The target was the large ribosomal subunit protein bL12 from Tropheryma whipplei. Its site combined a largely hydrophobic N-terminal helical region with a more charged surface toward the C-terminus.

Target sequence: MKEDGMAKITTDELIESFKEMTLIELSEFVSKFEEVFKVTAAAPVAAAAAPVEPAAEAAPEKTTFDVILEAAGDKKIQVIKEVRTITGLGLGEAKALVDGVPSKVLEGANKDAADAAKAQLEAAGAQVSVK

The starting design was a 93-residue minibinder that met this site with two helices: SEAAREAERQRILQAMNTAARNILKKAKQKEFSRKAFEELLGKVEANPGSDDAEQERKDLEKDNREEKKAIERAARKYFKEFAKLLKELNAVN

Predicted structure:
Amino acid sequence: MKEDGMAKITTDELIESFKEMTLIELSEFVSKFEEVFKVTAAAPVAAAAAPVEPAAEAAPEKTTFDVILEAAGDKKIQVIKEVRTITGLGLGEAKALVDGVPSKVLEGANKDAADAAKAQLEAAGAQVSVK
Amino acid sequence: SEAAREAERQRILQAMNTAARNILKKAKQKEFSRKAFEELLGKVEANPGSDDAEQERKDLEKDNREEKKAIERAARKYFKEFAKLLKELNAVN
């Protein structure tokens, strides 16, 4: 059985190994994987199924309205909670949006969604624009 | 044919790369959320003496636990996909 060095690893053993890795070790693993196997985002000979990390969920509805968080107000933790509800983002990403005002909370939302998001954020004390 | 086997091998390697990058993305998300939780908790604890502070702490701790579990569940799915693809790659070789 000379054809592979990774046969015989059970799924549970693989998961356990990855769970114990630090963020730095995991980042190095990904880098070494790409190097060893020559996997790149460059267009392959066939149609490009580029290995792009999805940054976000499915696109919102096709409209032109953007919701801009202009200021968080006095209830920052509540505003972060509403941003998480509206966007589905994690705590860190939602906090970054609130800390980095002015920031886009929604992009390309339909009018009903944009108005609802604005109302939620303003109820928490935020200052919001829809454009 | 040999071309077909090479094409399948490349397809599997690209899928493995995608799974590995998603694992790393979830690990980064977990660390980012942990840091955000600690900063927000610190701010709540620096402003004592209101009923809002106690409720904010409870909500924040609950949200942190739920988010951490969701991130770990998603990462576990990508780990399992990576392991499955590795077995498929070995079968092509």
């Amino acid at each position: 059985m000379k054809e592979d060095g990774m046969a015989k690893i059970t799924t549970d053993e693989l998961i356990e190994s990855f769970k114990e890795m630090t963020l730095i070790e995991l980042s190095e693993f990904v880098s070494k994987f790409e190097e060893v196997f020559k996997v790149t985002a460059a267009a392959p000979v066939a149609a490009a199924a580029a290995p792009v990390e999805p940054a976000a969920e499915a696109a919102p509805e096709k409209t032109t309205f953007d919701v801009i968080l202009e200021a968080a107000g006095d209830k920052k933790i509540q505003v972060i909670k509403e941003v998480r509800t509206i966007t589905g983002l994690g705590l860190g990403e939602a906090k970054a949006l609130v800390d980095g005002v002015p920031s886009k909370v929604l992009e390309g939302a339909n009018k009903d969604a944009a108005d609802a998001a604005k109302a939620q954020l303003e109820a928490a004390g935020a200052q919001v624009s829809v454009k | 044919s040999e071309a077909a086997r090479e094409a399948e091998r490349q397809r599997i390697l690209q899928a493995m790369n995608t799974a590995a990058r998603n694992i790393l993305k979830k690990a980064k998300q977990k660390e980012f959320s942990r840091k955000a939780f600690e900063e927000l908790l610190g701010k709540v604890e620096a402003n004592p003496g209101s009923d809002d502070a106690e409720q904010e702490r409870k909500d924040l701790e609950k949200d942190n636990r739920e988010e951490k579990k969701a991130i770990e569940r998603a990462a576990r799915k990508y780990f399992k996909e990576f392991a499955k693809l590795l077995k498929e790659l070995n079968a092509v070789n």

All structures and effects on binding described here came from a prediction model, so they are plausible estimates and were never measured. Each mutant was made from the best design so far, called the parent, and compared with it. Replacements always refer to the binder.

## Mutant 1: F32T

F32, on binder helix 1, lay against target G92 and E93. The binder bearing F32T was predicted to underperform the parent. Threonine only grazed G92, and binder A36 lost its contact with target K95. The short, branched side chain probably could not cover the surface that the ring had reached. F32 was kept.

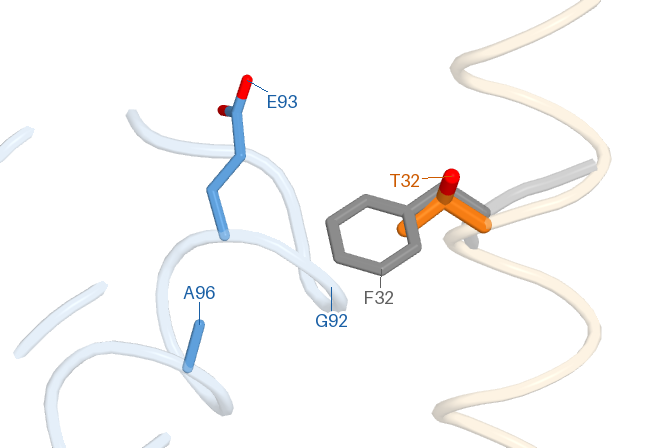
F32T beside target G92, E93 and A96, with the old side chain in gray, the new one in orange and target residues in blue. Dashes in these pictures mark polar contacts in a single prediction; the description keeps to bonds found in a majority of the models.

## Mutant 2: N17Y

N17, on helix 1, touched target F33 and V39. In the model, N17Y tended to leave binding alone. Tyrosine also reached target V30, T40 and A41 and hydrogen-bonded to E34, but binder R21 lost its salt bridge to E34. The gains and losses may have cancelled, and the parent stood.

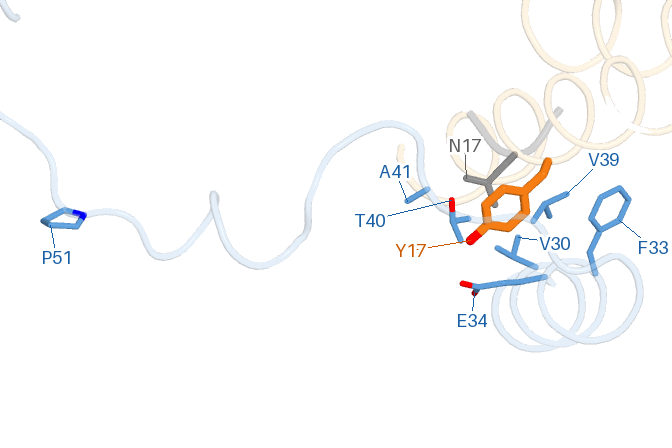
N17Y among target V30, F33, E34, V39, T40 and A41.

## Mutant 3: L13D

L13, on helix 1, rested on target F37. The model output for L13D was essentially unaltered binding. Aspartate found no stable partner and the pose shifted, with binder A20 meeting target F33 in place of M16 and N17. That rearrangement may have compensated for the missing hydrophobic contact. Leucine stayed.

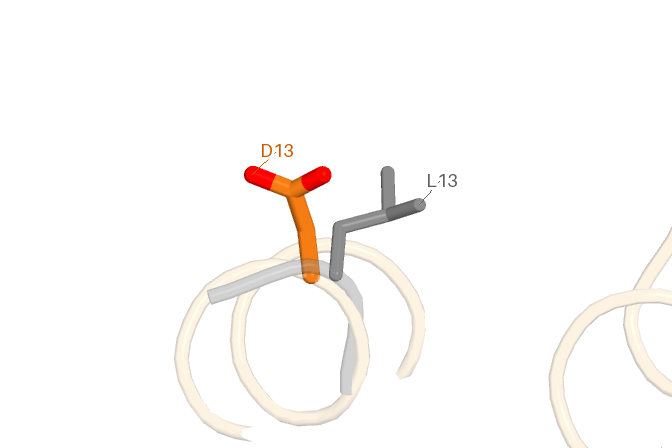
L13D, with the old binder laid onto the new pose and no target residue near enough to draw.

## Mutant 4: E56Q and D63A

On helix 2, E56 touched target I77 and D63 formed a salt bridge with target R84. Introduced together, E56Q and D63A were a slight improvement for predicted binding, and both were carried forward.

Q56 still touched I77, while A63 only brushed R84. Binder F37 gained contact with target L91, and binder E67 lost its bridge to R84. Thinning out the acidic residues on this helix may have helped, but neither replacement was tested alone.

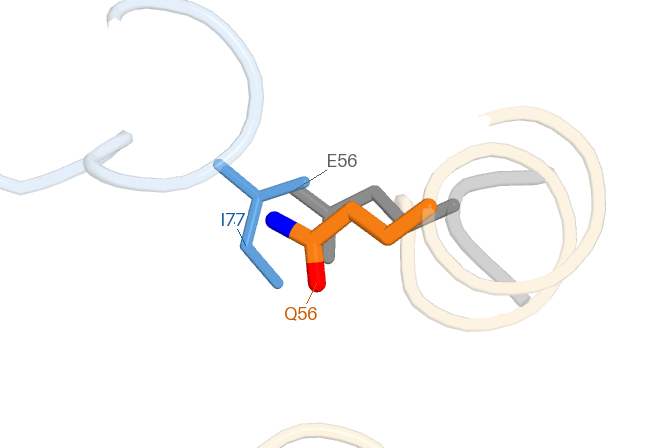
E56Q next to target I77.

## Mutant 5: E67D

E67, on helix 2, touched target G90 and L91 and hydrogen-bonded to the L91 backbone, but sat near the like charge of target E93. The binder with E67D was a stronger predicted hit and became the parent.

Aspartate kept those contacts and the hydrogen bond, avoided E93 and formed a salt bridge with target R84. Binder E66 also paired with R84, and binder L60 reached L91. One less methylene apparently placed the charge better between the target's basic and acidic groups.

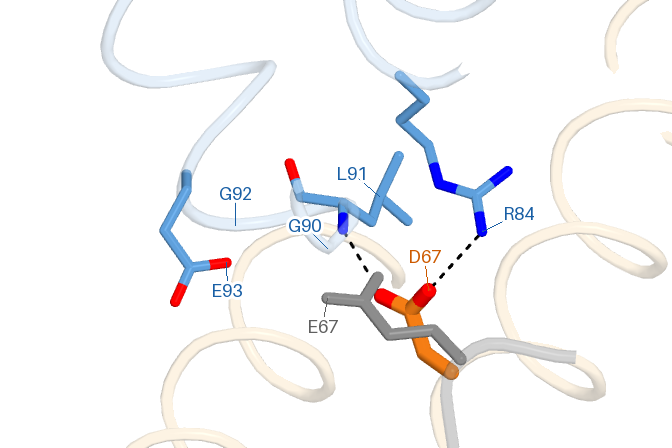
E67D with target R84, G90, L91, G92 and E93.

## Mutant 6: F79G

F79, on helix 2, lay against target I15 and F18. Following F79G, computed binding was about the same. Glycine scarcely reached either residue, while binder K87 gained a hydrogen bond to target T11. The contacts did not readily explain why losing a whole ring cost so little. The replacement was not adopted.

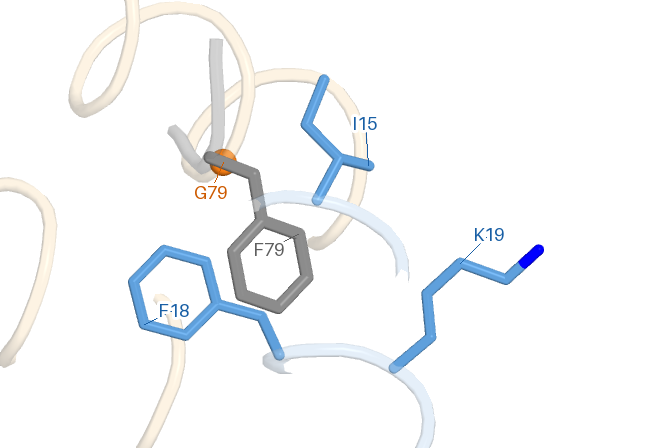
F79G facing target I15, F18 and K19.

## Mutant 7: F32K

F32 still covered target G92 and E93. The binder bearing F32K performed like the parent in the prediction and was set aside. Lysine held the G92 contact, though not the one with E93. Its long aliphatic stem could probably stand in for the ring where threonine had fallen short, although the two were tested in different parents.

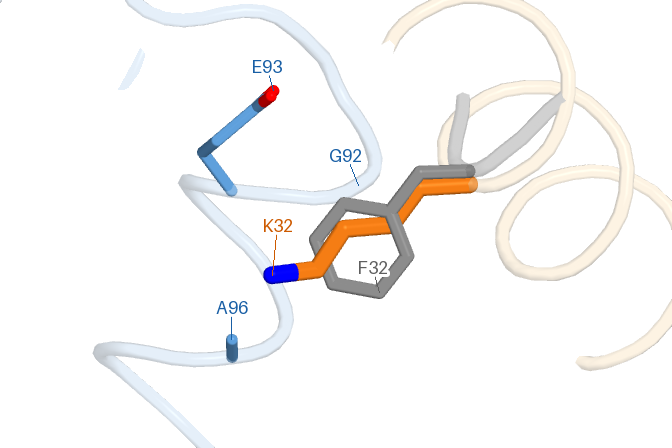
F32K near target G92, E93 and A96.

## Mutant 8: A27F

A27, on helix 1, made only glancing contact with target L23 and L26. A27F tended to leave modelled binding where it was. The ring engaged both leucines along with target F18 and K19, but binder I23 lost F18 and binder F82 lost target L14. The added bulk seemed mainly to redistribute the packing, and alanine was retained.

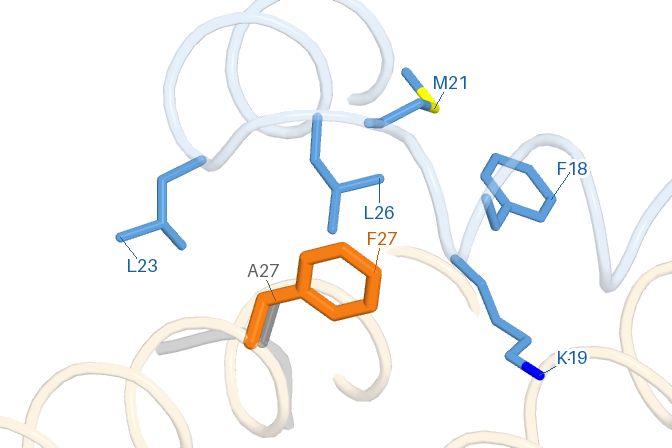
A27F among target F18, K19, M21, L23 and L26.

## Mutant 9: L24V and K87R

L24, on helix 1, contacted target L26, S27 and V30, while K87, on helix 2, skimmed target T11. For L24V with K87R, the model reported little change in binding. Valine kept the two hydrophobic partners. Arginine hydrogen-bonded to the backbone of target I9 but approached the positive charge of target K8, possibly an even trade. Neither replacement was kept.

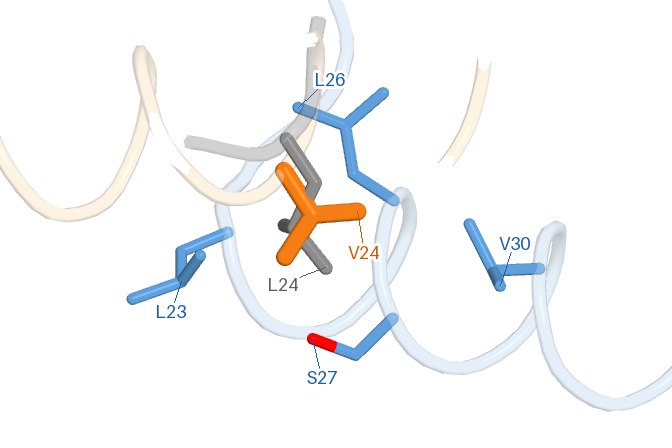
L24V opposite target L23, L26, S27 and V30.

## Mutant 10: L13V

The parent's L13 leaned on target F37. Introduced into this binder, L13V was a neutral change for predicted binding and was not retained. Valine touched both target F33 and F37, while binder I23 and K28 lost contacts farther along the helix. Together with the aspartate result, this suggested a permissive position.

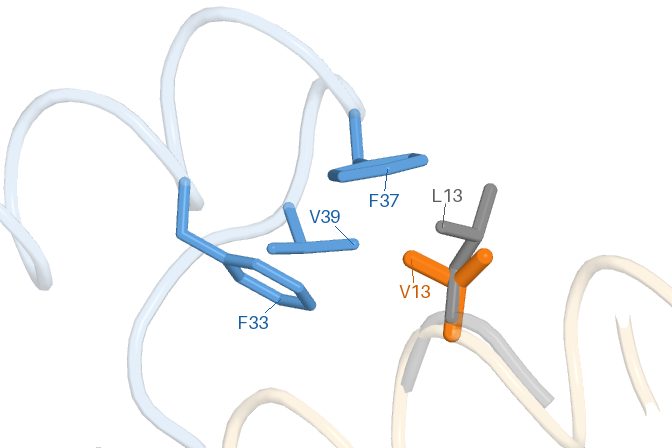
L13V beside target F33, F37 and V39.

## Mutant 11: S33V

S33, on helix 1, lay just within reach of target L91 and G92. The binder with S33V was predicted to be a comparable hit to the parent, which stayed in place. Valine only grazed L91, and binder F37, L40 and L60 all lost contact with it. The side chain was hydrophobic but perhaps too short to pack usefully.

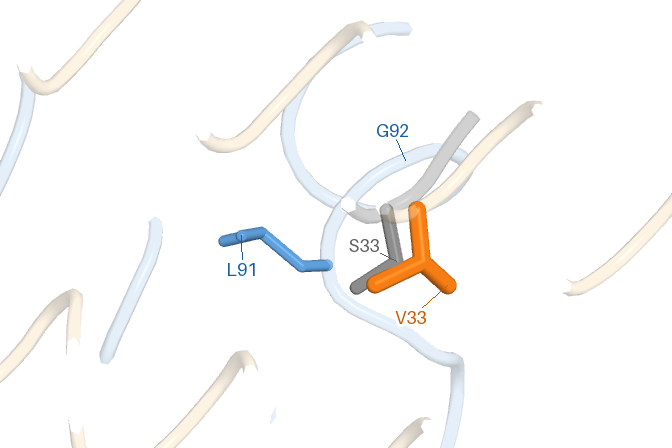
S33V near target L91 and G92.

## Mutant 12: F79M

F79 contacted target I15 and F18 in the parent. Following F79M, predicted binding was slightly enhanced, and methionine was carried forward.

It kept both partners and added target K19. Elsewhere, binder Q29 met target E93 and binder K87 hydrogen-bonded to target T11. A flexible chain may have fitted this helical surface a little better. Since glycine had been tolerated, bulk alone was an unlikely explanation.

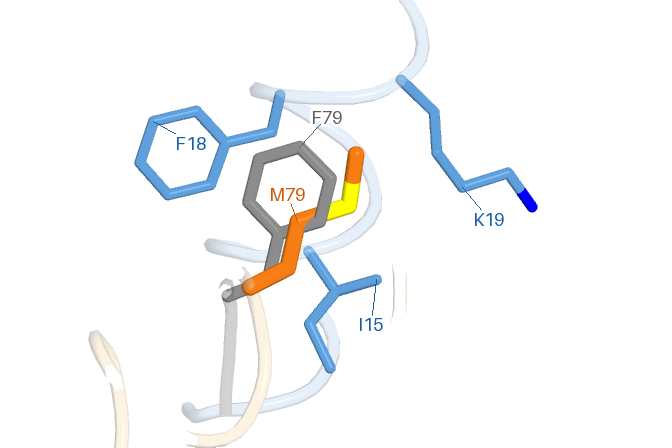
F79M against target I15, F18 and K19.

## Mutant 13: Q14Y and M79Y

Q14, on helix 1, hydrogen-bonded to the backbone of target T40, and M79 touched target I15, F18 and K19. The binder bearing Q14Y and M79Y was computed to perform like the parent. Y14 lay along target T40, A41 and A42 and bonded to the A42 backbone, while Y79 kept methionine's partners. The pair seemed largely to exchange equivalent interactions, and neither was adopted.

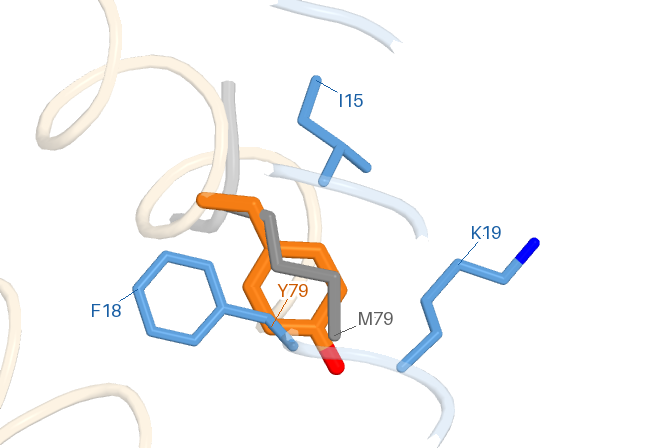
M79Y alongside target I15, F18 and K19.

## Mutant 14: A63D

A63, on helix 2, now sat against target R84 and L91. A63D, which restored the starting residue, tended to worsen binding in the model, so alanine stayed.

Aspartate formed a salt bridge with R84 and touched target K81. However, binder F37 and L40 lost L91, and binder Q56 lost target I77. With binder E66 and D67 already paired to R84, another carboxylate probably offered too little to repay the disturbed hydrophobic packing.

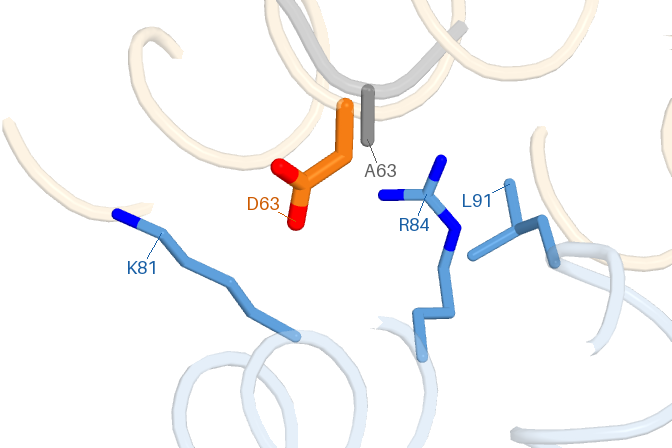
A63D with target K81, R84 and L91.

## Mutant 15: Q29E

Q29, on helix 1, touched target E93. The model output for Q29E showed no appreciable change in binding. Glutamate put a negative charge near E93, while small contacts came and went elsewhere. Solvent may have softened the repulsion, though the contacts alone did not settle this. Glutamine was kept.

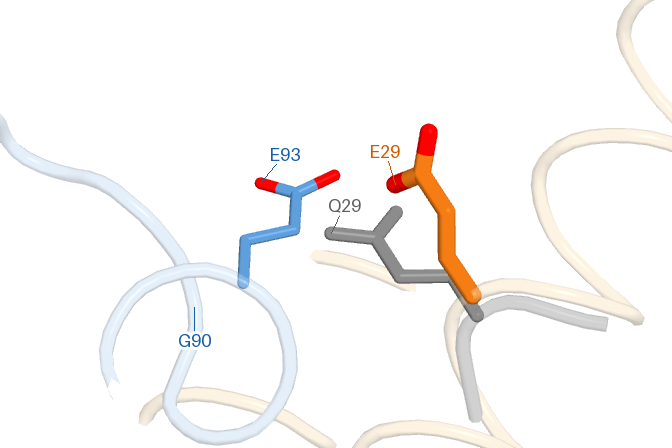
Q29E near target G90 and E93.

## Mutant 16: S33L

S33 still made only marginal contact with target L91 and G92. Introduced into this parent, S33L was an improvement for predicted binding and was carried forward.

Leucine settled against L91, although binder A36 lost target L91 and K95, and binder Q29 lost target E93. As valine had brought no gain in an earlier parent, reach probably mattered as well as hydrophobicity. Leucine's stronger preference for helices may also have contributed.

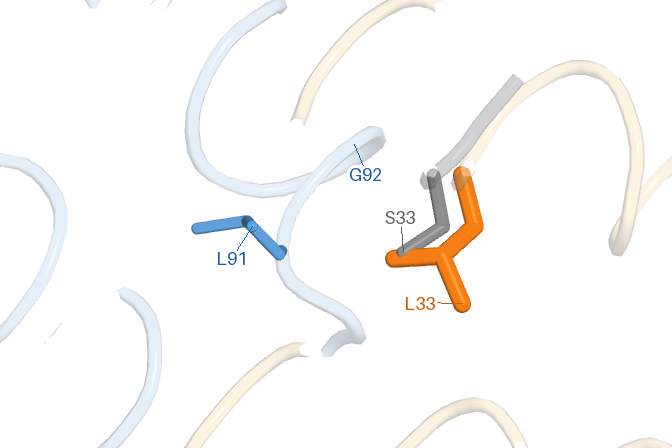
S33L beside target L91 and G92.

## Mutant 17: N64Y

N64, on helix 2, had no consistent contact with the target. The binder with N64Y came out of the prediction as a comparable hit to the parent. Tyrosine found no partner either, so the position presumably lay outside the working interface. The parent was unchanged.

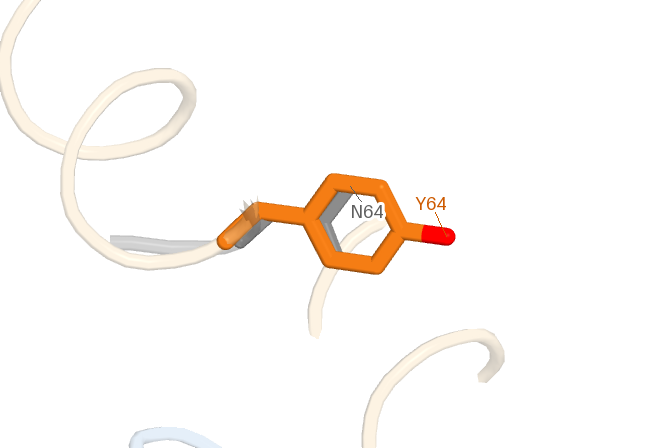
N64Y, with no target residue close enough to be shown.

## Mutant 18: N17I and I23W

On helix 1, N17 touched target F33, E34 and V39 and hydrogen-bonded to E34, while I23 contacted target F18 and L26. Following N17I and I23W, predicted binding was reduced, and both were dropped.

I17 added target T40 and A41 but gave up the hydrogen bond. W23 kept the same partners, while binder M79 lost target I15. The missing polar bond or crowding by tryptophan could have been responsible, but the paired test could not separate them.

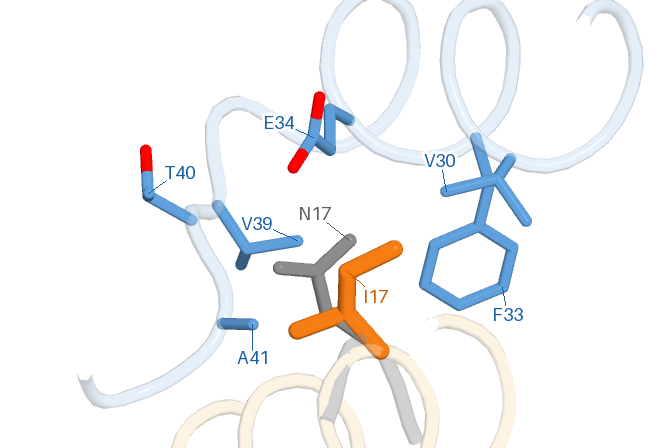
N17I among target V30, F33, E34, V39, T40 and A41.

## The resulting design and the target's preferences

The best design overall was mutant 16, which carried S33L, E56Q, D63A, E67D and F79M. Its predicted binding was far better than that of the starting design, and its interface was modelled with confidence.

Final sequence: SEAAREAERQRILQAMNTAARNILKKAKQKEFLRKAFEELLGKVEANPGSDDAEQQRKDLEKANREDKKAIERAARKYMKEFAKLLKELNAVN

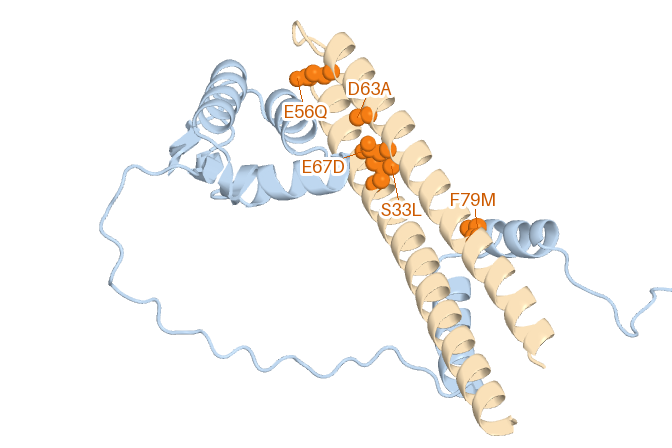
The whole final complex, with the target in pale blue, the binder in pale orange and side chains that differ from the start as orange spheres.

On the target's C-terminal surface, the predictions favored hydrophobic packing around L91, supplied by binder L33, F37, L40, L60 and A63. Leucine suited position 33 better than serine or valine. Beside this cluster, they favored aspartate at binder position 67, pairing with target R84 and bonding to the L91 backbone, and a small neutral residue at 63. Position 32 appeared to need a side chain long enough to cover target G92. Salt bridges from binder E39, D59 and E66 to target K95, K81 and R84, respectively, bordered the patch but were not tested directly.

In the N-terminal region, binder M16, I23, L24, M79 and F82 covered the target's hydrophobic face, including I15, F18, L26, V30 and F33, while binder N17 and R21 supplied polar partners for target E34. Methionine was slightly favored over phenylalanine at binder position 79, position 13 was tolerant, and extra aromatic contacts at 17 or 27 brought no predicted gain.

The predictions argued against threonine at 32, a return to aspartate at 63, and isoleucine at 17 combined with tryptophan at 23. They favored side chains that fitted the existing packing, and an added salt bridge or a larger ring was not enough by itself.